# Side-chain swaps in a nanobody against a DNA alkylation repair enzyme

The target, a DNA alkylation repair enzyme from *Brevibacillus centrosporus*: MTVDEVMQKLEEMGTEQTKKTFLRHGAKEPFFGVRVGDMKKLVKEVKRDQELAREWIHSEEEMIAACGWNTYSNYLSITPDEKLDLDEIKSLLQLIQNTIHSERNRVRYTMNQFVIAVGAYVSAMHHEAVDVAARIGAVRVDMGQTACKVPLATEYIKKIEERGKIGHKKKTCIC

The starting nanobody, numbered sequentially like the target: QVQLQESGGGLVQPGGSLRLSCAASGTEKPLLLIGWYRQAPGKERELVASIDIRKTEFYAESVEGRFTISRDNVKNTLYLQMNSLKPEDTAMYYCRDFVKNSWGQGTQVTVSS

Predicted structure:
């Protein structure tokens, strides 16, 4: 499935009601108004071809890039460390450290979530993720009209560590 | 489809410099995330440096401050400037396109007196 095909599917799946919900939560155009259930199906298809997620994180389109970071984070949560490309993860953590505070609004949120996901789910990269979390500090994201908060990555990872859950993978992601 | 060709390796004395090049062909678009790996005899391949399309750089600790990665998006070419070379830098050097998981054939760098 190509990026253009994914974009077309996301636009076709969107509804006006879902679009209004995303706008209320601070989403900006362009975006898709896609229901959670339909998003889960598309994310499941993308997991079979990690190449698309890798392309998406480099997109100039804000919501495609944010979806790419979110998809990669979900992949980390279900994939054993020995099957992960740790070198790519190192490179992406450096990209986040250098760029997160000048990134597009939704990308800042999903980049912060990626740092958390590495620190929580990828025990081989836990210390690198904590270092990056400390260097980026608090990440500002315009959350719109909601009370949703952007977690401080260092505190979130620390809570997971205190529970003894570092490196604990999920059985499935979103489905 | 994407083909990578390294060049610029050779024999150099400790403290010397070399500049490696990696030319990409089979695509007109700039590569999204690309890097240099090396493999010394008897060791596993290791990431040396990487650079994304926005020119954000990553360096392994062992080469930081001595090596500089760069890219020319018009020529679709990746470079590695290696300064202050040490015998420990002796290896076959490969470029890699992370997104397509494509590798070049490698170029030998030998640091010896």
């Amino acid at each position: 499935m190509t990026v253009d095909e994914v974009m077309q599917k996301l636009e076709e799946m969107g509804t006006e009601q879902t679009k209004k919900t995303f706008l209320r939560h601070g989403a900006k155009e362009p975006f898709f108004g896609v229901r959670v259930g339909d998003m889960k199906k598309l994310v499941k298809e993308v997991k079979r071809d990690q190449e698309l997620a890798r392309e998406w994180i480099h997109s100039e389109e804000e919501m495609i890039a944010a979806c790419g970071w979110n998809t990669y984070s979900n992949y980390l949560s279900i994939t054993p460390d020995e099957k992960l490309d740790l070198d790519e993860i190192k490179s992406l953590l450096q990209l986040i450290q250098n760029t997160i505070h000048s990134e597009r609004n939704r990308v800042r949120y999903t980049m912060n979530q990626f740092v958390i996901a590495v620190g929580a789910y990828v025990s081989a990269m836990h210390h690198e993720a904590v270092d990056v979390a400390a260097r980026i500090g608090a990440v500002r994201v315009d959350m719109g009209q909601t009370a949703c908060k952007v977690p401080l990555a260092t505190e979130y990872i620390k809570k997971i560590e205190e529970r003894g859950k570092i490196g604990h993978k999920k059985k499935t992601c979103i489905c | 489809q994407v083909q990578l060709q390294e060049s610029g390796g050779g024999l150099v004395q400790p403290g010397g410099s070399l500049r490696l090049s990696c030319a990409a062909s089979g695509t007109e678009k700039p590569l999204l995330l690309i890097g240099w790996y090396r493999q010394a005899p008897g060791k596993e391949r290791e990431l040396v440096a990487s650079i994304d399309i926005r020119k954000t750089e990553f360096y392994a600790e062992s080469v930081e401050g001595r090596f500089t990665i760069s890219r020319d998006n018009v020529k679709n070419t990746l470079y590695l400037q290696m300064n202050s070379l040490k015998p420990e830098d002796t290896a076959m050097y490969y470029c890699r396109d992370f997104v397509k998981n494509s590798w070049g054939q490698g170029t030998q760098v030998t640091v010896s007196s």

However plausible they look, all structures and binding effects here are computed, not measured.

## Trial 1: F98E

The binder's F98, in CDR3, rests against target D87 and E88. What happens if it becomes glutamate?

Result: The swap is predicted to diminish binding sharply, and no reliable bound structure emerges. Glutamate probably loses the ring's packing and repels both acidic neighbours. The starting design stays.

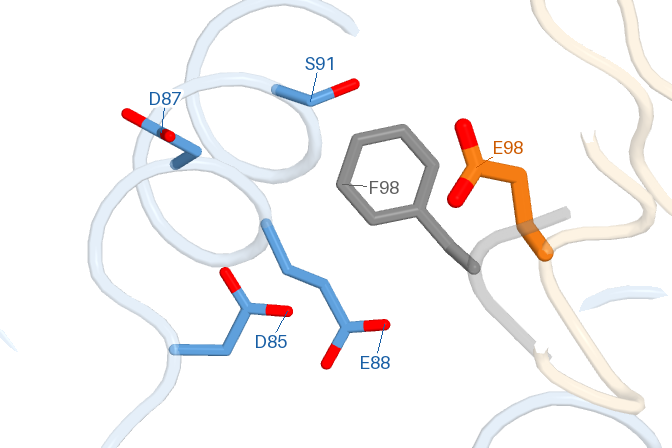
F98E near target D85, D87, E88 and S91, with the old side chain gray, the new one orange and target residues blue. These views use one predicted model apiece and draw its polar contacts as dashes; the text goes by what most predictions agree on, which may be fewer bonds.

## Trial 2: K29R and E57P

Binder K29, in CDR1, has no lasting target contact, while E57, in CDR2, grazes target Q94 and N98. Do arginine and proline matter here?

Result: Together they are predicted to boost binding, and both carry forward. Neither changes its contacts. Elsewhere, binder D52 loosens from target L95 and binder R96 nears the like-charged target R54, which leaves the gain unexplained.

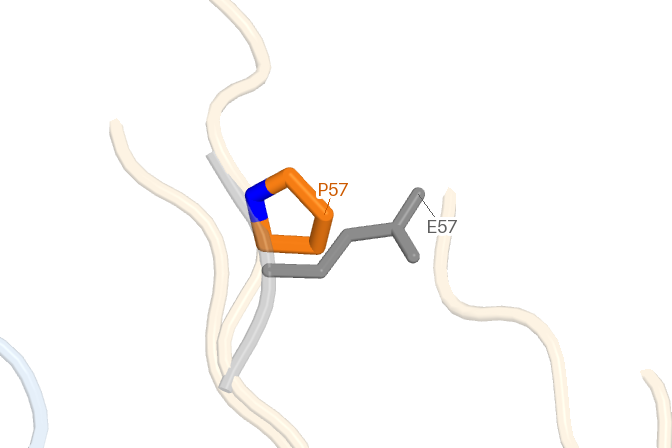
E57P, with no target residue close enough to draw.

## Trial 3: D52S

In the best design so far, CDR2's D52 only brushes target H58 and L95. How does serine compare?

Result: A boost in binding is predicted, so S52 is kept. Its contacts are just as faint, but a small, neutral side chain may sit more easily beside the hydrophobic L95 than a charged one.

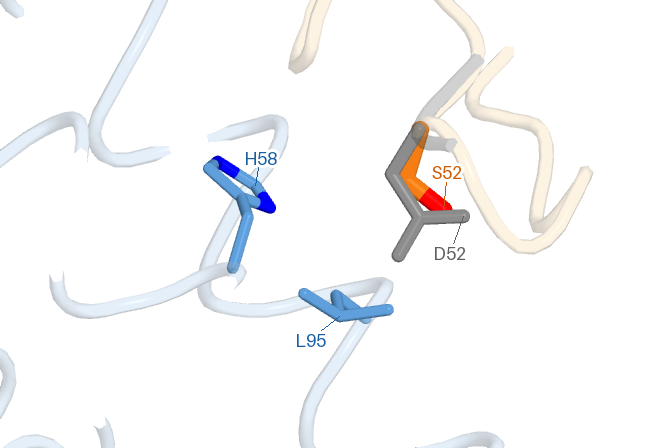
D52S beside target H58 and L95.

## Trial 4: S52P

Binder S52 lies at the edge of contact with target H58 and L95. What does proline do there?

Result: Proline is predicted to diminish binding, and serine stays. P52 packs against L95, but the loop's contacts shift. Binder K55 reaches L95 and takes over binder R54's salt bridge to target E103. Binder T56 trades its packing on L95 and N98 for a hydrogen bond to N98. This rearrangement may cost more than it returns.

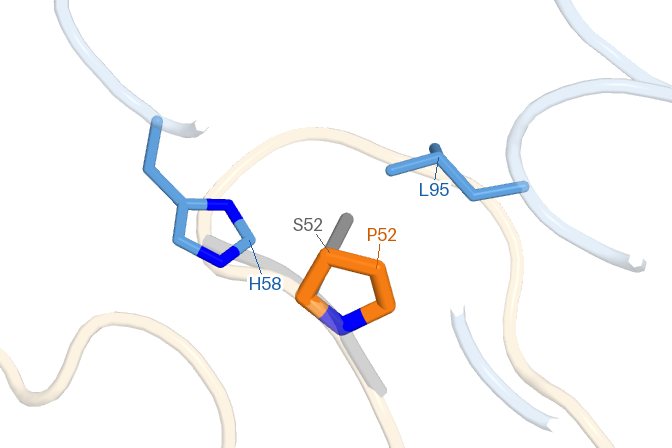
S52P beside target H58 and L95.

## Trial 5: T56V

The binder's T56, in CDR2, leans on target L95 and N98. What if a methyl replaces its hydroxyl?

Result: Valine is predicted to boost binding and joins the best design so far. It touches the same residues with nearly the same shape, so the likely benefit is a more hydrophobic surface against L95.

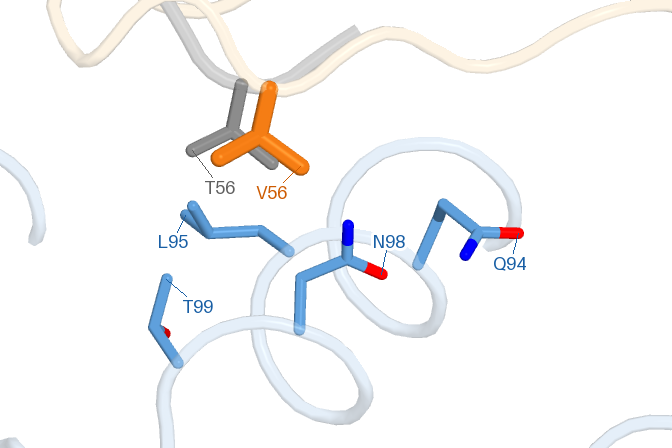
T56V among target Q94, L95, N98 and T99.

## Trial 6: F58V and V99I

Binder F58, in CDR2, spans target K90, S91 and Q94, and V99, in CDR3, meets target R54 and E55. What follows from shrinking the first and enlarging the second?

Result: The pair is predicted to diminish binding and is dropped. V58 loses K90 and I99 loses target R54, although binder K100 gains a salt bridge to E55. Lost packing at either site could be responsible.

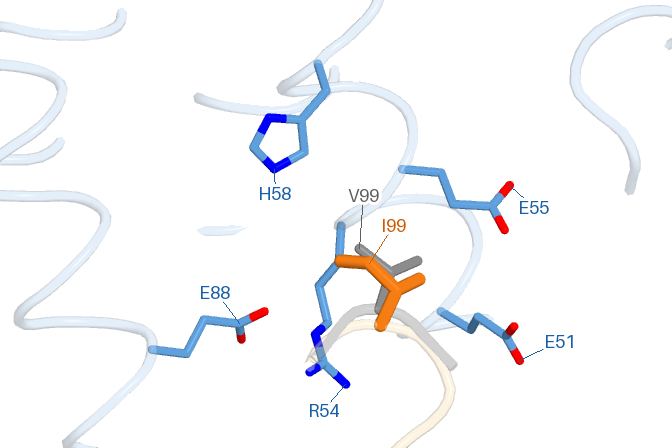
V99I with target E51, R54, E55, H58 and E88.

## Trial 7: F58Y

Binder F58 lies across target K90, S91 and Q94. Does adding a hydroxyl change anything?

Result: Predicted binding is essentially unchanged, and phenylalanine stays. Tyrosine covers the same residues, suggesting that the ring does the work.

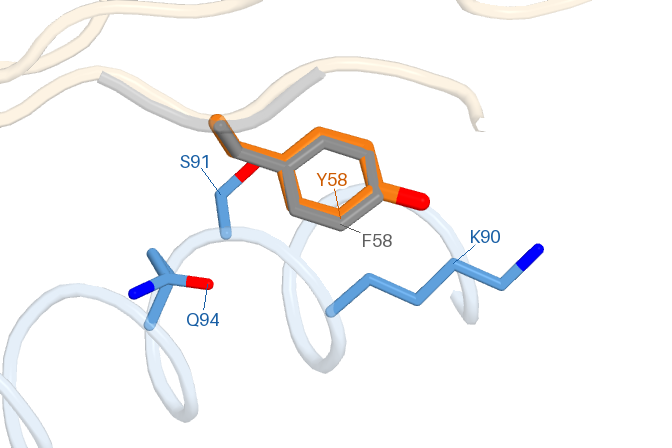
F58Y against target K90, S91 and Q94.

## Trial 8: L33I and V56L

Binder L33, in CDR1, contacts target S91, while V56 contacts L95 and N98. How do other branched hydrophobic residues fare?

Result: These swaps are predicted to diminish binding greatly, leaving no dependable pose, and neither is kept. Shape may matter as much as hydrophobicity at one or both sites.

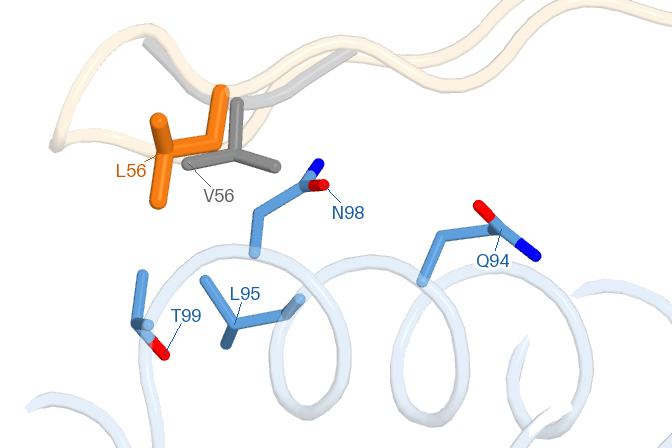
V56L near target Q94, L95, N98 and T99.

## Trial 9: L32M and R54M

CDR1's L32 sits against target E55 and H58. Binder R54, in CDR2, touches target T99 and forms a salt bridge with E103. What does methionine bring to each?

Result: The double swap is predicted to diminish binding steeply and is set aside. M32 retains only H58, and M54 holds no stable contact. The missing salt bridge is a plausible cause, though neither swap is tested alone.

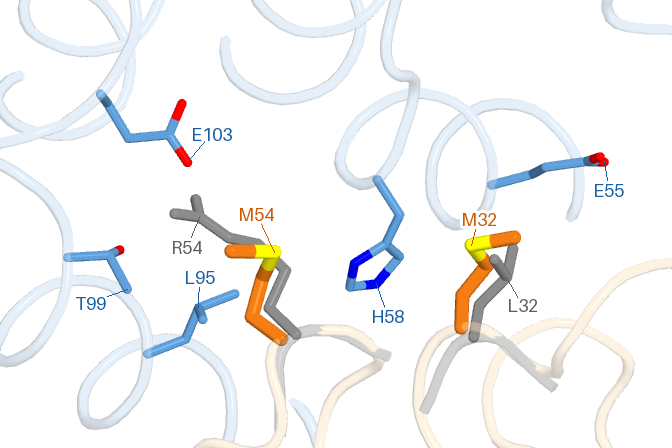
L32M and R54M with target E55, H58, L95, T99 and E103.

## Trial 10: R96N

The binder's R96, in CDR3, forms a salt bridge with target D85. What is the effect of asparagine?

Result: A large loss of binding is predicted, with no trustworthy pose, so arginine remains. Short and neutral, asparagine cannot replace a charge pairing that probably anchors this region.

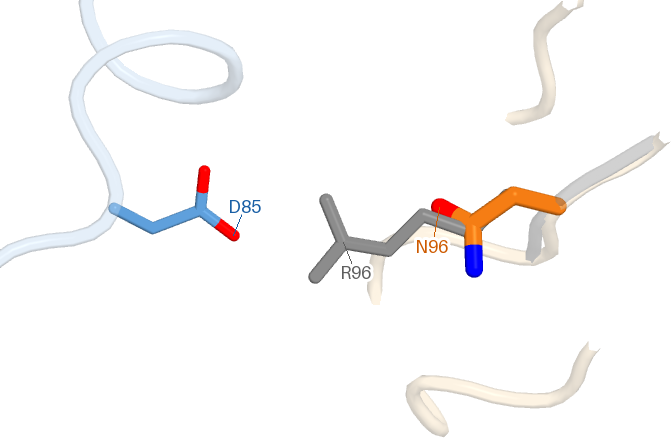
R96N, laid onto the earlier design's pose, with target D85.

## Trial 11: L33D

Binder L33 nestles against target S91. How does aspartate behave in its place?

Result: It is predicted to diminish binding severely, and leucine stays. D33 leaves S91 to pack against and hydrogen-bond with target H58, while binder K100 engages E51 and E55. These additions apparently cannot offset replacing hydrophobic packing with a charge near target E88.

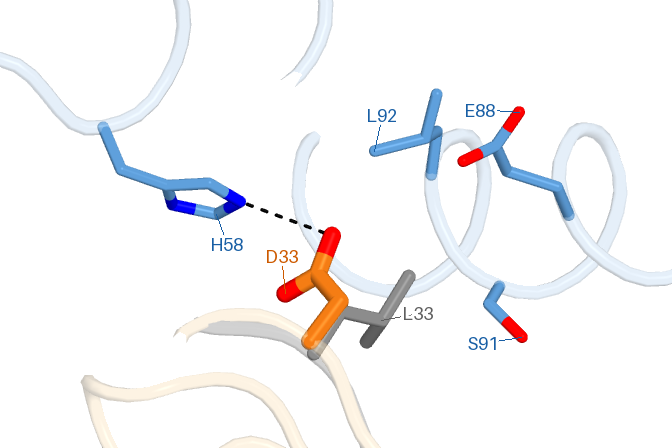
L33D among target H58, E88, S91 and L92.

## Trial 12: L33R and P57V

Binder L33 touches target S91, and P57 skims Q94. What comes of arginine and valine, respectively?

Result: With no credible pose, the pair is predicted to diminish binding heavily and is discarded. Arginine may be too long and polar for leucine's place, but losing proline could also contribute.

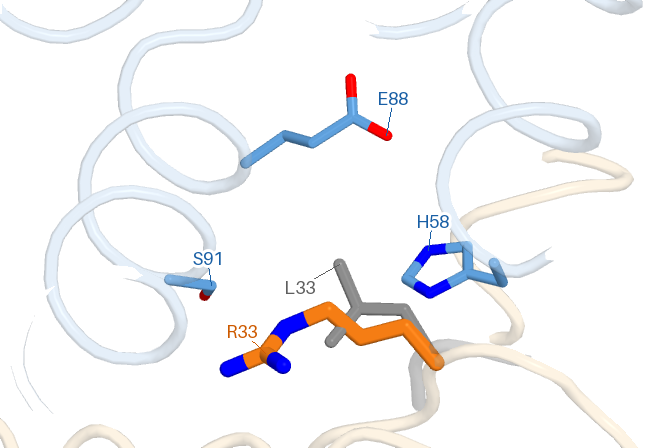
L33R, laid onto the earlier design's pose, with target H58, E88 and S91.

## Trial 13: L33D and S50P

Target S91 receives packing from binder L33 and a hydrogen bond from CDR2's S50. What if both partners change?

Result: Predicted binding falls drastically, no convincing pose appears, and both swaps are dropped. Proline removes the hydrogen-bonding hydroxyl, but L33D alone already does badly, so proline's share is unclear.

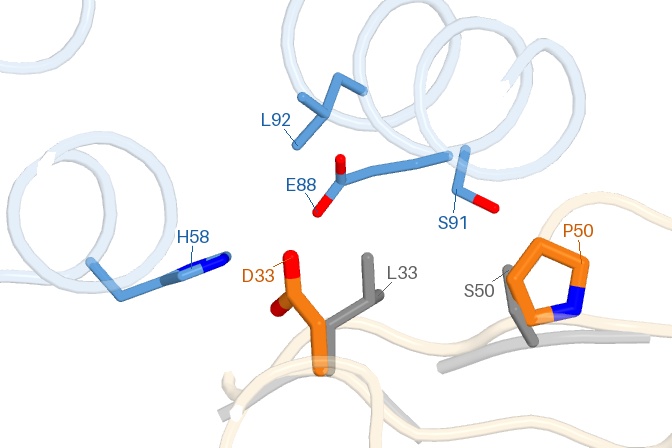
L33D and S50P, laid onto the earlier design's pose, with target H58, E88, S91 and L92.

## Trial 14: S52H and K100R

Binder S52 now lightly touches target L95, and CDR3's K100 just reaches E55. What do larger side chains do?

Result: The combination is predicted to diminish binding and is not kept. H52 packs against target H58 and L95 and hydrogen-bonds to H58, while R100 forms salt bridges with E51 and E55. Binder V56 gains Q94, but V99 loses E55 and R96 approaches the positive target R54. Those last shifts may outweigh the added contacts.

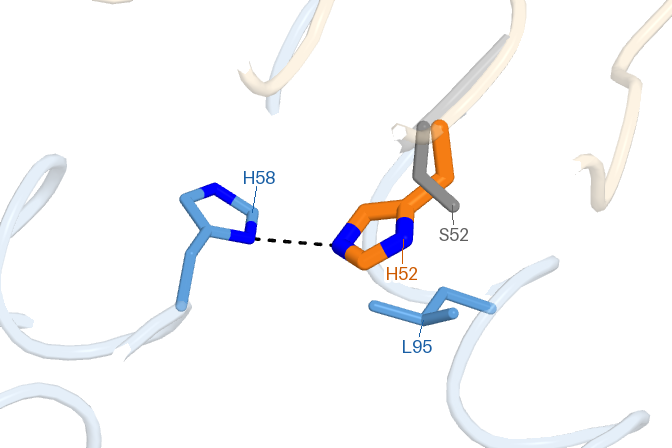
S52H beside target H58 and L95.

## Trial 15: L32Y

Binder L32 presses against target E55 and H58. How does an aromatic ring compare?

Result: Tyrosine is predicted to leave binding about level, so leucine stays. Y32 keeps both contacts, and binder V56 picks up target Q94. The site seems to accept either bulky side chain.

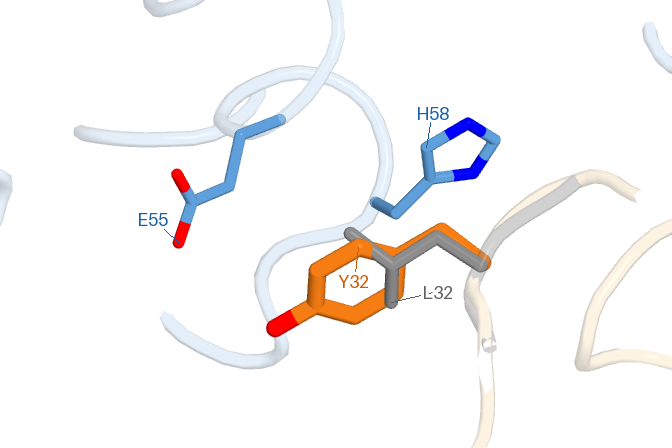
L32Y against target E55 and H58.

## What the target wants from a binder

The best design overall carries K29R, D52S, T56V and E57P, and is predicted to bind far better than the start.

Its sequence: QVQLQESGGGLVQPGGSLRLSCAASGTERPLLLIGWYRQAPGKERELVASISIRKVPFYAESVEGRFTISRDNVKNTLYLQMNSLKPEDTAMYYCRDFVKNSWGQGTQVTVSS

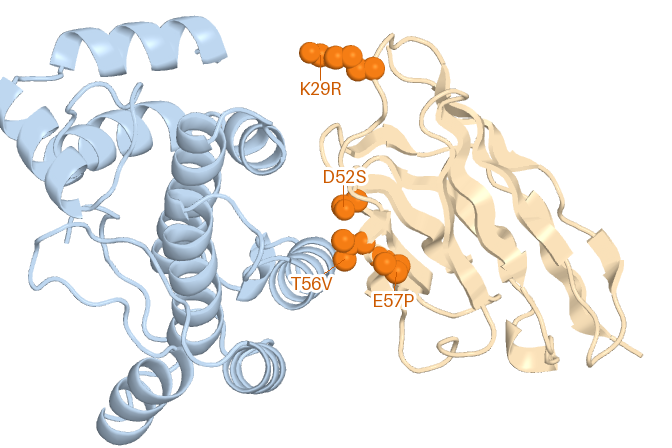
The final complex, with the target pale blue, the binder pale orange and the changed side chains as orange spheres.

The predictions favor binder arginines at 96 and 54, paired with target D85 and E103. They favor leucine at 33 against S91, valine at 56 against L95, and phenylalanine at 98 over D87 and E88. Position 58 takes phenylalanine or tyrosine, 32 takes leucine or tyrosine, and 52 does best with small, neutral serine.

The modelled interface also uses binder S50 to hydrogen-bond with target S91, V99 against target R54 and E55, and the untested framework residues Y37 and L47 against D87.

The predictions argue against acidic residues at binder positions 33 and 98, proline at 52, and giving up the arginine salt bridges. Extra contacts alone do not ensure better predicted binding, especially when neighbouring ones are lost.